Researcher: The target is an antibiotic biosynthesis monooxygenase from Euryarchaeota, possibly just one domain of it, and the binder is a nanobody.

The target sequence is: MIREGVIFAFGYFTVNAGREEQFLEKWQQFAQWTLNHAKGARWMYIVRDNDDPRLFVAFGPWESQESIAEWRQSSKFRAAFAELSALCDRIEEGTMTEVNHVKR

The starting nanobody is: EVQLVESGGGLVQAGGSLGLSCSASGLTVSRYLMGWYRQAPGKQREFVARIFMSGDIEYADTVKGRFTISRDNAKNTVYLQMNSLKPEDTAVYYCSSLSPNVVRYWGQGTLVTVSS

Structure prediction before any mutation:
């Protein structure tokens, strides 16, 4: 049994119609900054829903809940979130703890 | 094992109403993005309505004002109330869940036929 699971940060993004490419450009810039500067970020993916092209889900594991909290309170996060938010109809974000996984 | 089971489909006249249910097992509906999609014969599956973990709701433009999604956490069930139905609403309706780590589940679908 895993005693301490990996912590995932996630976001669901409903992007303004027609602004998907602009959103992805801003998201990529922010994700790269995060991986280069935020302590504890490991990797970040963003995927698009096959059945609603405006819906994107971003997620990735972090070393701790504390490092996610510091990242989300940073001025860079706040500025990037404002830019991303301006391109979206809705954003929902949070964290989850991995309790188990299976690999080949 | 996750299962999503839709019910409530049937034949209804244009202008009528129909309520769909999606009973979930193997997941908790309040912890996932839950939604309804539909597929008419010969067409691509399309988004209809979704309810976020927060309780926030989105609708496709074609159904806004006519359809209402809701969630009953105690029954672990998601509903779609469809009012003012039109023949173009005829489709197989699917319940879906999408986890934050992008695991998607689909129900088997329930057929809604709206006659003119």
């Amino acid at each position: 049994m895993i005693r301490e699971g990996v912590i995932f940060a996630f976001g669901y993004f409903t992007v303004n119609a027609g602004r998907e490419e602009q959103f992805l450009e801003k998201w990529q810039q922010f994700a790269q900054w995060t991986l280069n500067h935020a302590k504890g970020a490991r990797w970040m993916y963003i995927v698009r829903d096959n059945d609603d092209p405006r819906l994107f889900v971003a997620f990735g594991p972090w070393e701790s809940q504390e490092s996610i909290a510091e990242w989300r309170q940073s001025s860079k996060f706040r500025a990037a979130f404002a830019e991303l938010s301006a391109l979206c109809d809705r954003i929902e974000e949070g964290t989850m703890t991995e309790v188990n996984h299976v690999k080949r | 094992e996750v299962q999503l089971v839709e019910s409530g489909g049937g034949l209804v006249q244009a202008g009528g109403s129909l309520g769909l249910s999606c009973s979930a097992s193997g997941l908790t509906v309040s912890r996932y993005l839950m939604g309804w999609y539909r597929q008419a014969p010969g067409k691509q599956r399309e988004f209809v309505a979704r309810i976020f973990m927060s309780g926030d709701i989105e609708y496709a433009d074609t159904v806004k004002g006519r359809f209402t999604i809701s969630r009953d956490n105690a029954k672990n069930t998601v509903y779609l109330q469809m009012n003012s139905l039109k023949p173009e609403d005829t489709a197989v309706y699917y319940c879906s869940s999408l986890s934050p780590n992008v695991v998607r589940y689909w129900g088997q679908g329930t057929l809604v036929t709206v006659s003119s």

Where is the site?

Modeller: It spans several β-strands, carrying both hydrophobic and charged side chains, and a neighbouring acidic loop. Numbering runs sequentially along each chain, without an antibody scheme. All structures and binding outcomes here are computed, not measured.

Researcher: The first trial changes the binder with Ser54→Thr in CDR2 and Val102→Thr in CDR3. How does it fare?

Modeller: It underperforms the start in silico by a wide margin, and no reliable complex emerges. Ser54 hydrogen-bonds to target Glu92, while Val102 rests against target Val47, Val57 and Phe59. A hydroxyl in that hydrophobic patch may be costly, though either substitution could be responsible. The start remains the working design.

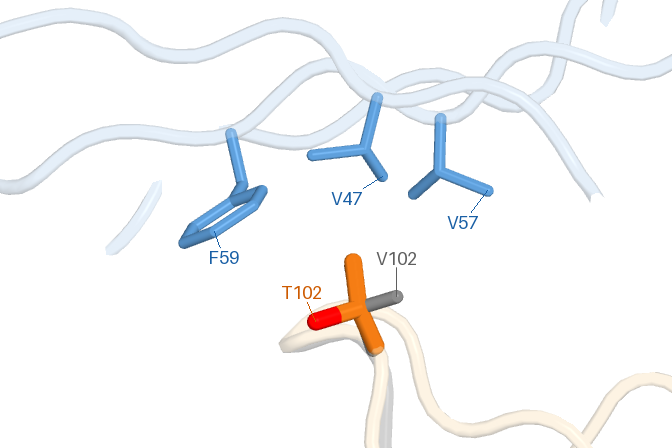
Val102→Thr beside target Val47, Val57 and Phe59, with the old side chain gray, the new one orange and target residues blue. The close-ups each come from a single predicted structure, whose polar contacts are dashed; the discussion ignores those that don't recur across predictions.

Researcher: What about Tyr32→Asn in CDR1 with Met53→Leu in CDR2?

Modeller: This pair outperforms the start in silico and becomes the working design. Leu53 keeps methionine's contact with target Phe10 and Tyr12 and its backbone hydrogen bond to Glu92, but no longer leans against Glu92. Binder Asn101 also reaches target Phe59. Position 32 has no lasting contact before or after. The less flexible leucine may suit the aromatic surface, but its effect isn't isolated.

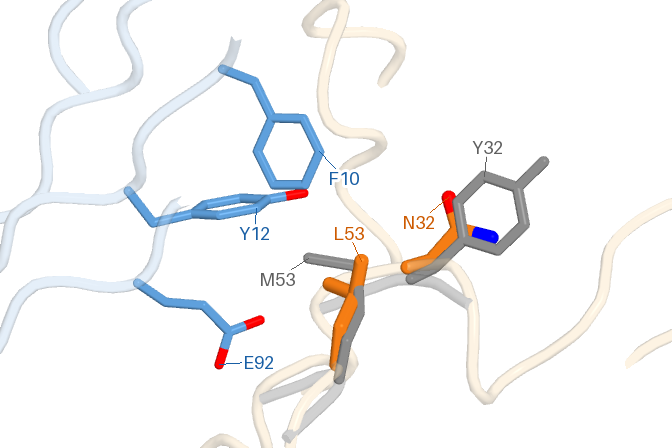
Met53→Leu and Tyr32→Asn, with target Phe10, Tyr12 and Glu92.

Researcher: Next come Arg31→Trp in CDR1, Phe52→Asp in CDR2 and Leu98→Met in CDR3.

Modeller: In silico, they heavily underperform the working design, leaving the binder's placement uncertain. Arg31 has no regular partner, but Phe52 lies against target Tyr12, Arg90 and Glu92, and Leu98 also touches Tyr12. Aspartate would remove an aromatic surface and put negative charge near Glu92, a plausible cause.

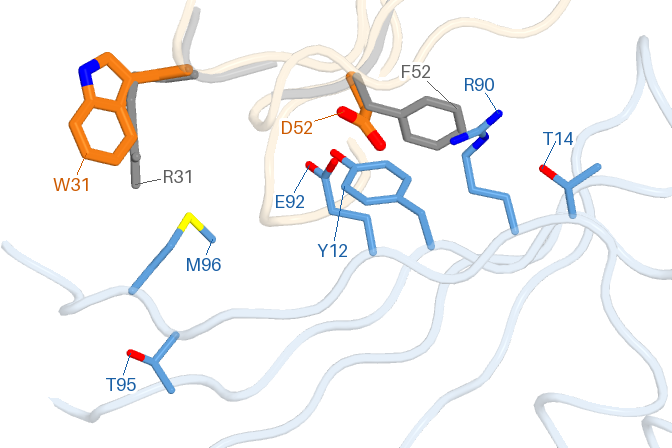
Phe52→Asp and Arg31→Trp laid onto the earlier pose, near target Tyr12, Arg90 and Glu92.

Researcher: And Leu53→Gly, Ser54→Leu and, in CDR3, Arg104→Gln?

Modeller: That variant also underperforms badly in silico, with no dependable arrangement. Glycine removes the side chain covering target Phe10 and Tyr12, leucine lacks serine's hydroxyl for Glu92, and glutamine cannot make Arg104's salt bridge to target Asp49. Any of these could matter.

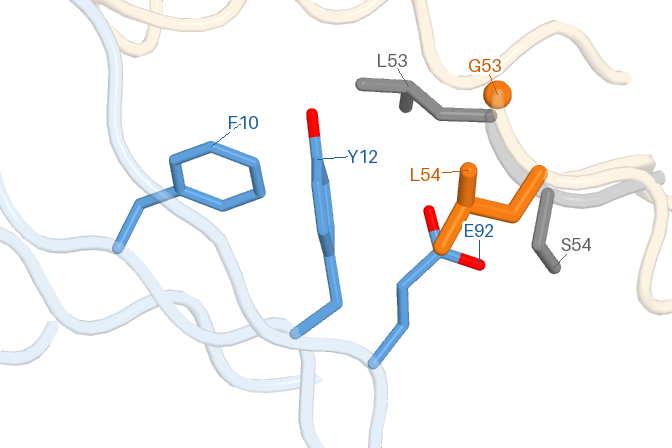
Leu53→Gly and Ser54→Leu laid onto the earlier pose, with target Phe10, Tyr12 and Glu92.

Researcher: Take Arg50→Lys and Phe52→Val in CDR2, with Pro100→Tyr in CDR3.

Modeller: The trial underperforms sharply in silico, and the complex is unresolved. Lysine retains the charge Arg50 uses to pair with target Asp52. Valine, however, offers less surface than Phe52, and tyrosine may crowd the spot where Pro100 meets target Phe10, Tyr12 and Met96.

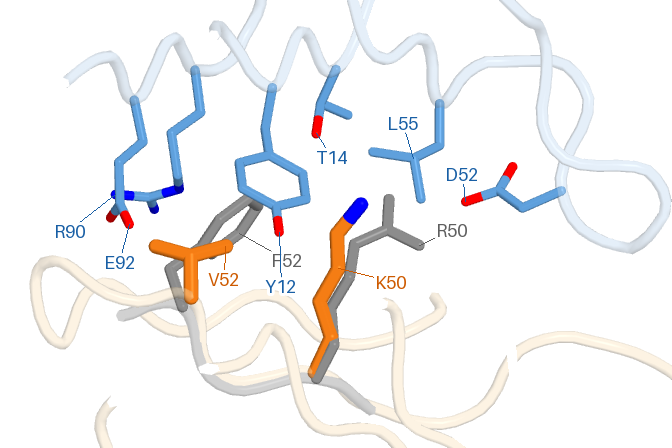
Arg50→Lys and Phe52→Val laid onto the earlier pose, near target Tyr12, Asp52, Leu55 and Arg90.

Researcher: What happens with Leu33→Ile in CDR1 and Ile57→Tyr in CDR2?

Modeller: They underperform in silico by a long way, giving no trustworthy placement. Leu33 touches target Tyr12 and Leu55, and Ile57 bonds to target Arg90 through its backbone. Isoleucine's different branching or tyrosine's bulk might disturb the fit, but the contacts don't settle it.

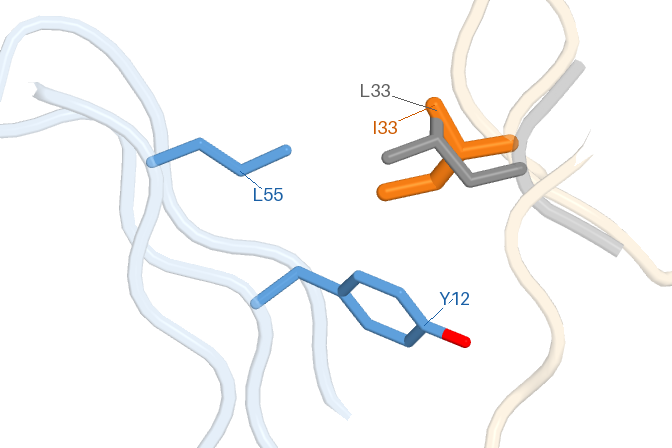
Leu33→Ile beside target Tyr12 and Leu55.

Researcher: How about Leu53→Lys with Leu98→Tyr?

Modeller: Again the variant greatly underperforms in silico, without a settled complex. Both leucines lie against target Tyr12. A charge at 53 may suit that aromatic surface poorly, and a ring at 98 may be too large. The working design stays.

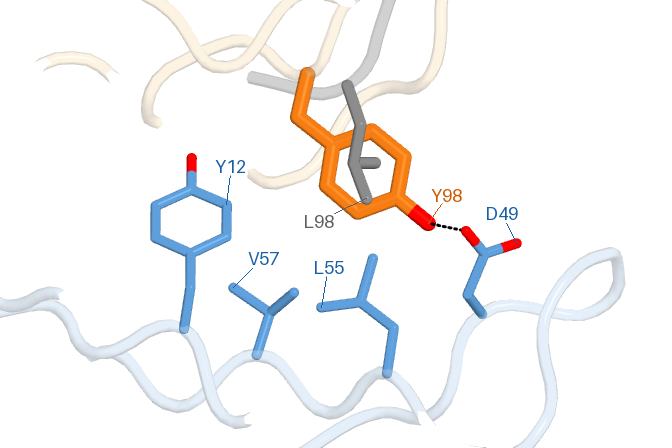
Leu98→Tyr among target Tyr12, Asp49, Leu55 and Val57.

Researcher: The next trial combines Arg31→Glu, Ser54→Lys and Ile57→Thr.

Modeller: Together they outperform the working design in silico, and all are carried forward. Lys54 keeps the backbone hydrogen bond to target Glu92 and lies along that residue, giving up serine's side-chain bond. Thr57 retains the backbone bond to Arg90, and position 31 still has no stable partner. Like-charge approaches also disappear, between binder Arg50 and target Arg54 and between binder Asp56 and target Glu92. Less repulsion may help, though no single substitution can be credited.

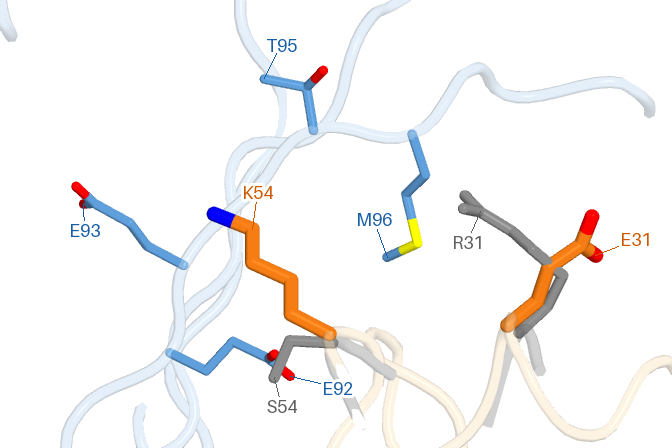
Ser54→Lys and Arg31→Glu, with target Glu92, Glu93, Thr95 and Met96.

Researcher: What do Phe52→Lys and Pro100→Met do?

Modeller: The pair underperforms severely in silico, and its position on the target is unclear. Both substitutions replace a ring touching target Tyr12 with a flexible chain, which may loosen the fit. Lysine would also bring positive charge near target Arg90.

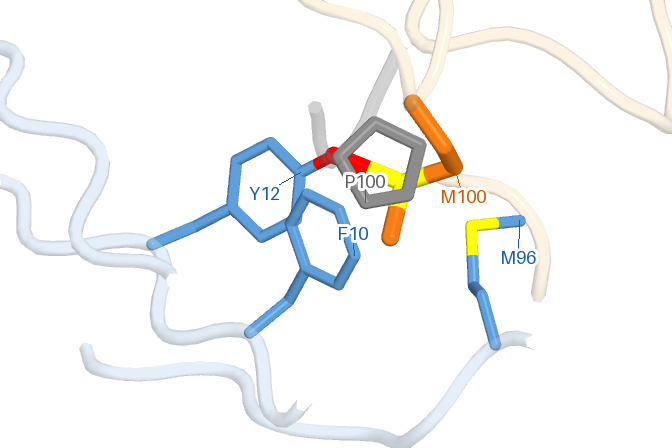
Pro100→Met beside target Phe10, Tyr12 and Met96.

Researcher: Now Glu58→Gln in CDR2, with Asn101→Val and Val102→Ala in CDR3?

Modeller: This set outperforms in silico and becomes the working design. Gln58 keeps the hydrogen bond to target Thr14 but loses the salt bridge to Arg90. Val101 offers target Phe59 a nonpolar neighbour in place of an amide, while the smaller Ala102 touches only Val57. Binder Leu98 gains contact with target Leu55. In the framework, Tyr37 shifts from target Asp49 and Asp51 to Asp52, which binder Phe47 leaves. Better hydrophobic matching and a small reseating may outweigh the lost contacts.

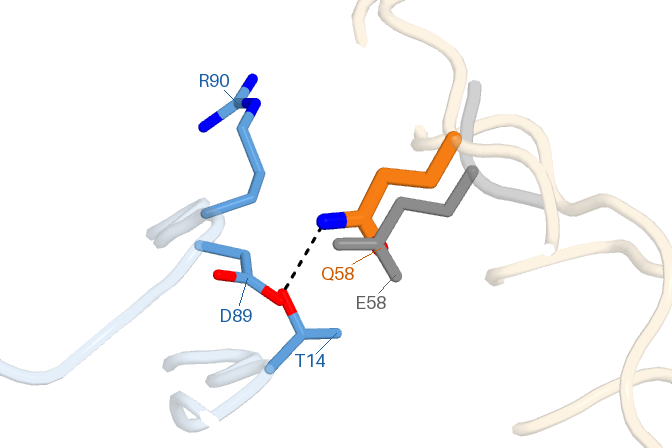
Glu58→Gln near target Thr14, Asp89 and Arg90.

Researcher: Consider Arg50→Lys, Leu98→Met and Pro100→Val.

Modeller: They underperform markedly in silico, although most contacts survive. Lys50 still pairs with target Asp52 and hydrogen-bonds to Thr14. Val100 keeps proline's neighbours and adds a backbone bond to Tyr12. Met98 retains its backbone bond to Tyr12 and contact with Val57, but trades packing against Tyr12 and Leu55 for Asp49. That trade, or losing proline's rigidity, may contribute, but the contacts hardly explain so large a drop.

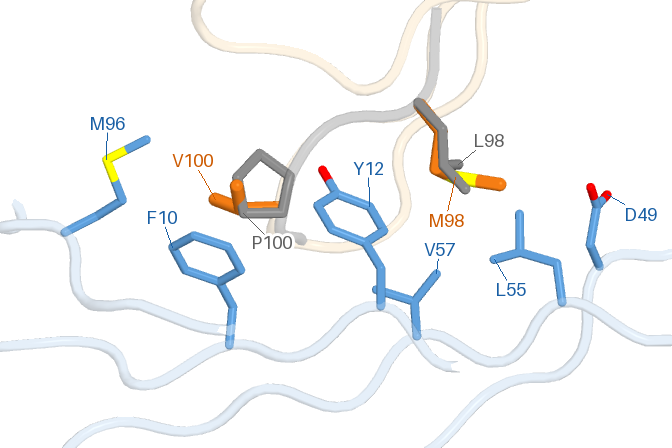
Pro100→Val and Leu98→Met, with target Phe10, Tyr12, Asp49, Leu55, Val57 and Met96.

Researcher: And Arg50→Ser, Gln58→Tyr and Ala102→Leu?

Modeller: In silico this variant underperforms drastically, with no credible docking. Serine cannot form the salt bridge to target Asp52, tyrosine replaces the amide bonded to Thr14, and leucine adds bulk beside Val57. Their effects can't be separated.

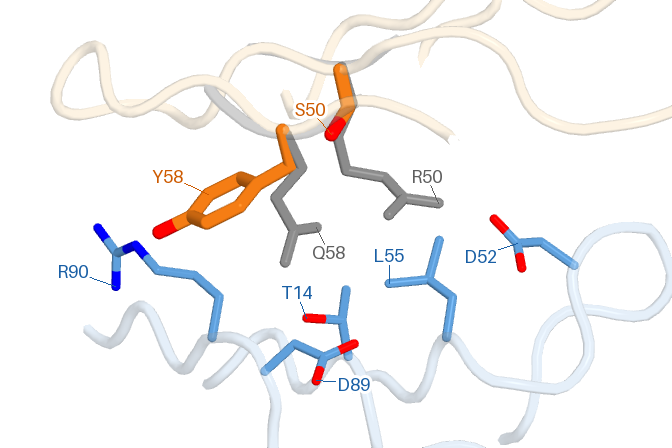
Gln58→Tyr and Arg50→Ser laid onto the earlier pose, near target Thr14, Asp52 and Arg90.

Researcher: What of Leu53→Trp with Pro100→Val?

Modeller: Here too the trial underperforms steeply in silico, and the binding mode is uncertain. Both positions meet target Phe10 and Tyr12. Since Val100 appears in an intact complex in an earlier trial, tryptophan's bulk is a reasonable suspect, though valine may cost something too.

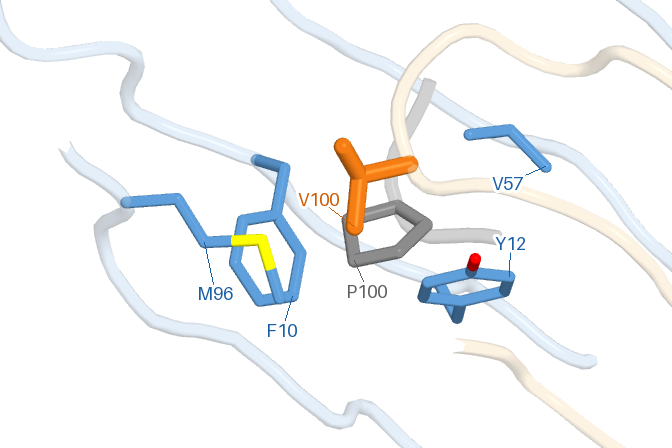
Pro100→Val beside target Phe10, Tyr12, Val57 and Met96.

Researcher: How do Gln58→Val and Val101→Leu compare?

Modeller: They underperform the working design in silico, though less dramatically. Val58 touches target Arg90 but loses the hydrogen bond to Thr14. Leu101 keeps Phe59 and also reaches Met96. The missing polar bond may outweigh that added contact, or leucine may itself fit less well.

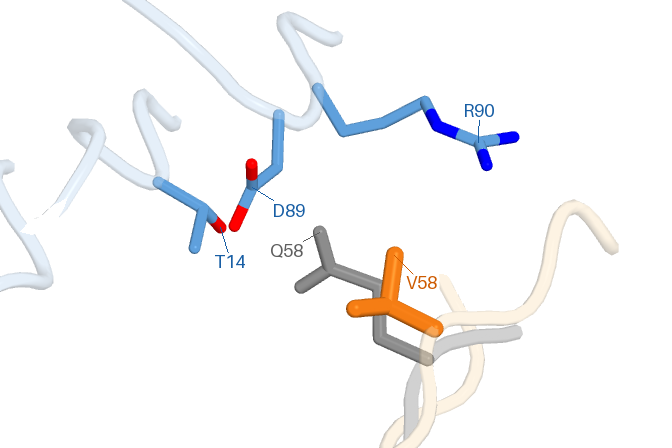
Gln58→Val near target Thr14, Asp89 and Arg90.

Researcher: Then there are Phe52→Leu and Asp56→Gln, both in CDR2.

Modeller: The result underperforms by a large margin in silico. Leu52 still touches target Arg90 and Glu92 but no longer Tyr12, and Gln56 replaces the salt bridge to Arg90 with a hydrogen bond. Binder Tyr37 moves back to target Asp49 and Asp51, and binder Arg50 touches Leu55. Losing aromatic contact and charge pairing together probably loosens CDR2's hold.

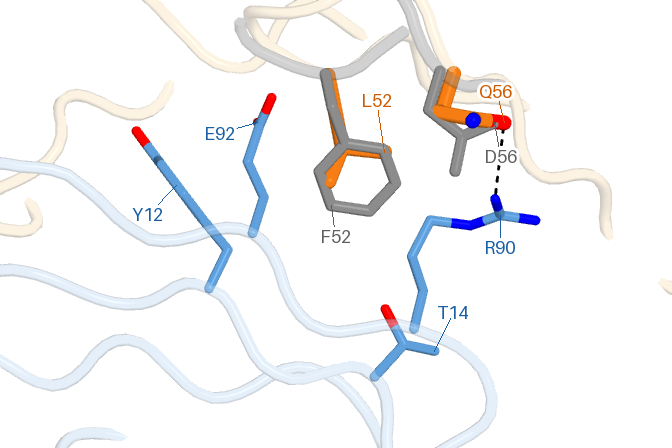
Phe52→Leu and Asp56→Gln, with target Tyr12, Thr14, Arg90 and Glu92.

Researcher: What follows from Leu33→Asn, Arg50→Thr and Leu53→Val?

Modeller: That combination underperforms substantially in silico and finds no convincing placement. Asparagine puts a polar group against target Tyr12 and Leu55, threonine removes the charge paired with Asp52, and valine may fall short of Phe10. All are plausible costs.

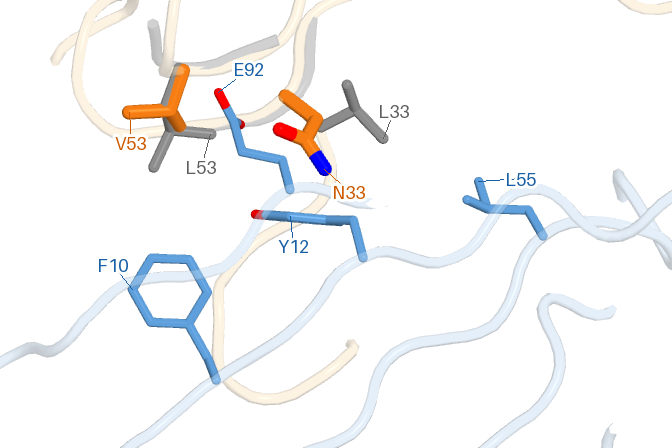
Leu33→Asn and Leu53→Val laid onto the earlier pose, with target Phe10, Tyr12, Leu55 and Glu92.

Researcher: And Phe52→Leu with Lys54→Arg and Val101→Leu?

Modeller: This trial underperforms in silico despite new contacts. Arg54 adds a salt bridge to target Glu92 and a hydrogen bond to the backbone of Glu93, and Leu101 again reaches Met96. Leu52 once more loses Tyr12, as in the other variant carrying it. That suggests the ring matters, although Leu101 also appears only in variants that lose ground.

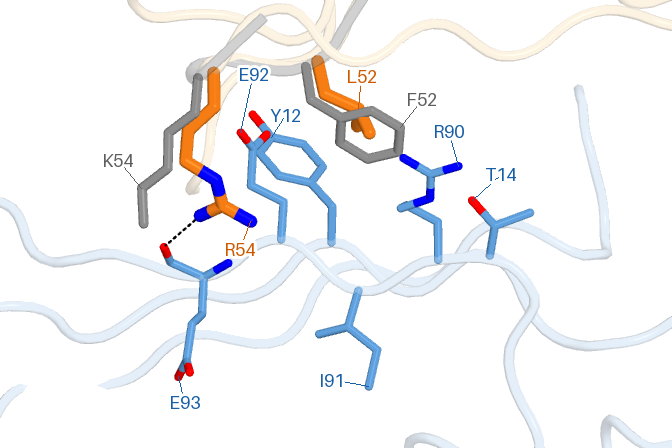
Phe52→Leu and Lys54→Arg, near target Tyr12, Arg90, Glu92 and Glu93.

Researcher: Which design is best overall?

Modeller: The working design, carrying Arg31→Glu, Tyr32→Asn, Met53→Leu, Ser54→Lys, Ile57→Thr, Glu58→Gln, Asn101→Val and Val102→Ala. It far outperforms the start in silico, and its interface is predicted with confidence.

Its sequence is: EVQLVESGGGLVQAGGSLGLSCSASGLTVSENLMGWYRQAPGKQREFVARIFLKGDTQYADTVKGRFTISRDNAKNTVYLQMNSLKPEDTAVYYCSSLSPVAVRYWGQGTLVTVSS

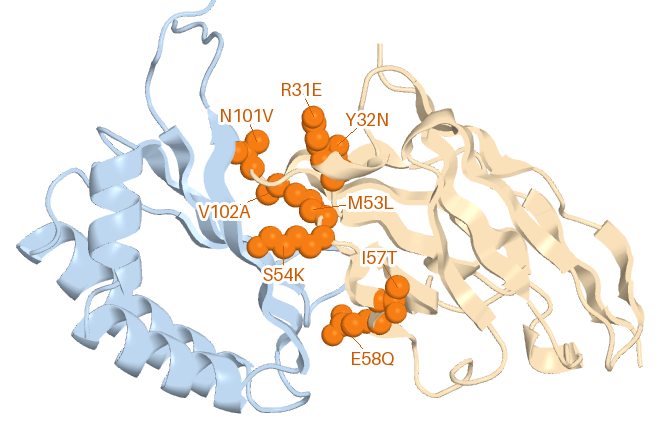
The final complex, with the target pale blue, the binder pale orange and side chains that differ from the start as orange spheres.

Researcher: So what does this target want from a binder?

Modeller: The predictions favor close hydrophobic packing around target Tyr12 and its neighbours Phe10, Leu55 and Met96. Binder Leu33, Phe52, Leu53, Leu98 and Pro100 supply it, with backbone hydrogen bonds from Leu98 and Ser99 to Tyr12. Small nonpolar side chains at binder 101 and 102 suit target Phe59 and Val57.

Around that core, they favor binder Arg50 and Arg104 against target Asp52 and Asp49, with framework Tyr37 and Trp106 on the same acidic loop. Binder Asp56 pairs with target Arg90, Gln58 hydrogen-bonds to Thr14, and the backbone of Leu53 and Lys54 holds Glu92.

They disfavor replacing the rings at binder 52 and 100, putting charge or extra bulk into the hydrophobic core, and removing the salt bridges at 50, 56 and 104. Every trial changes several residues, so these preferences remain inferences, and added contacts alone do not ensure better predicted binding.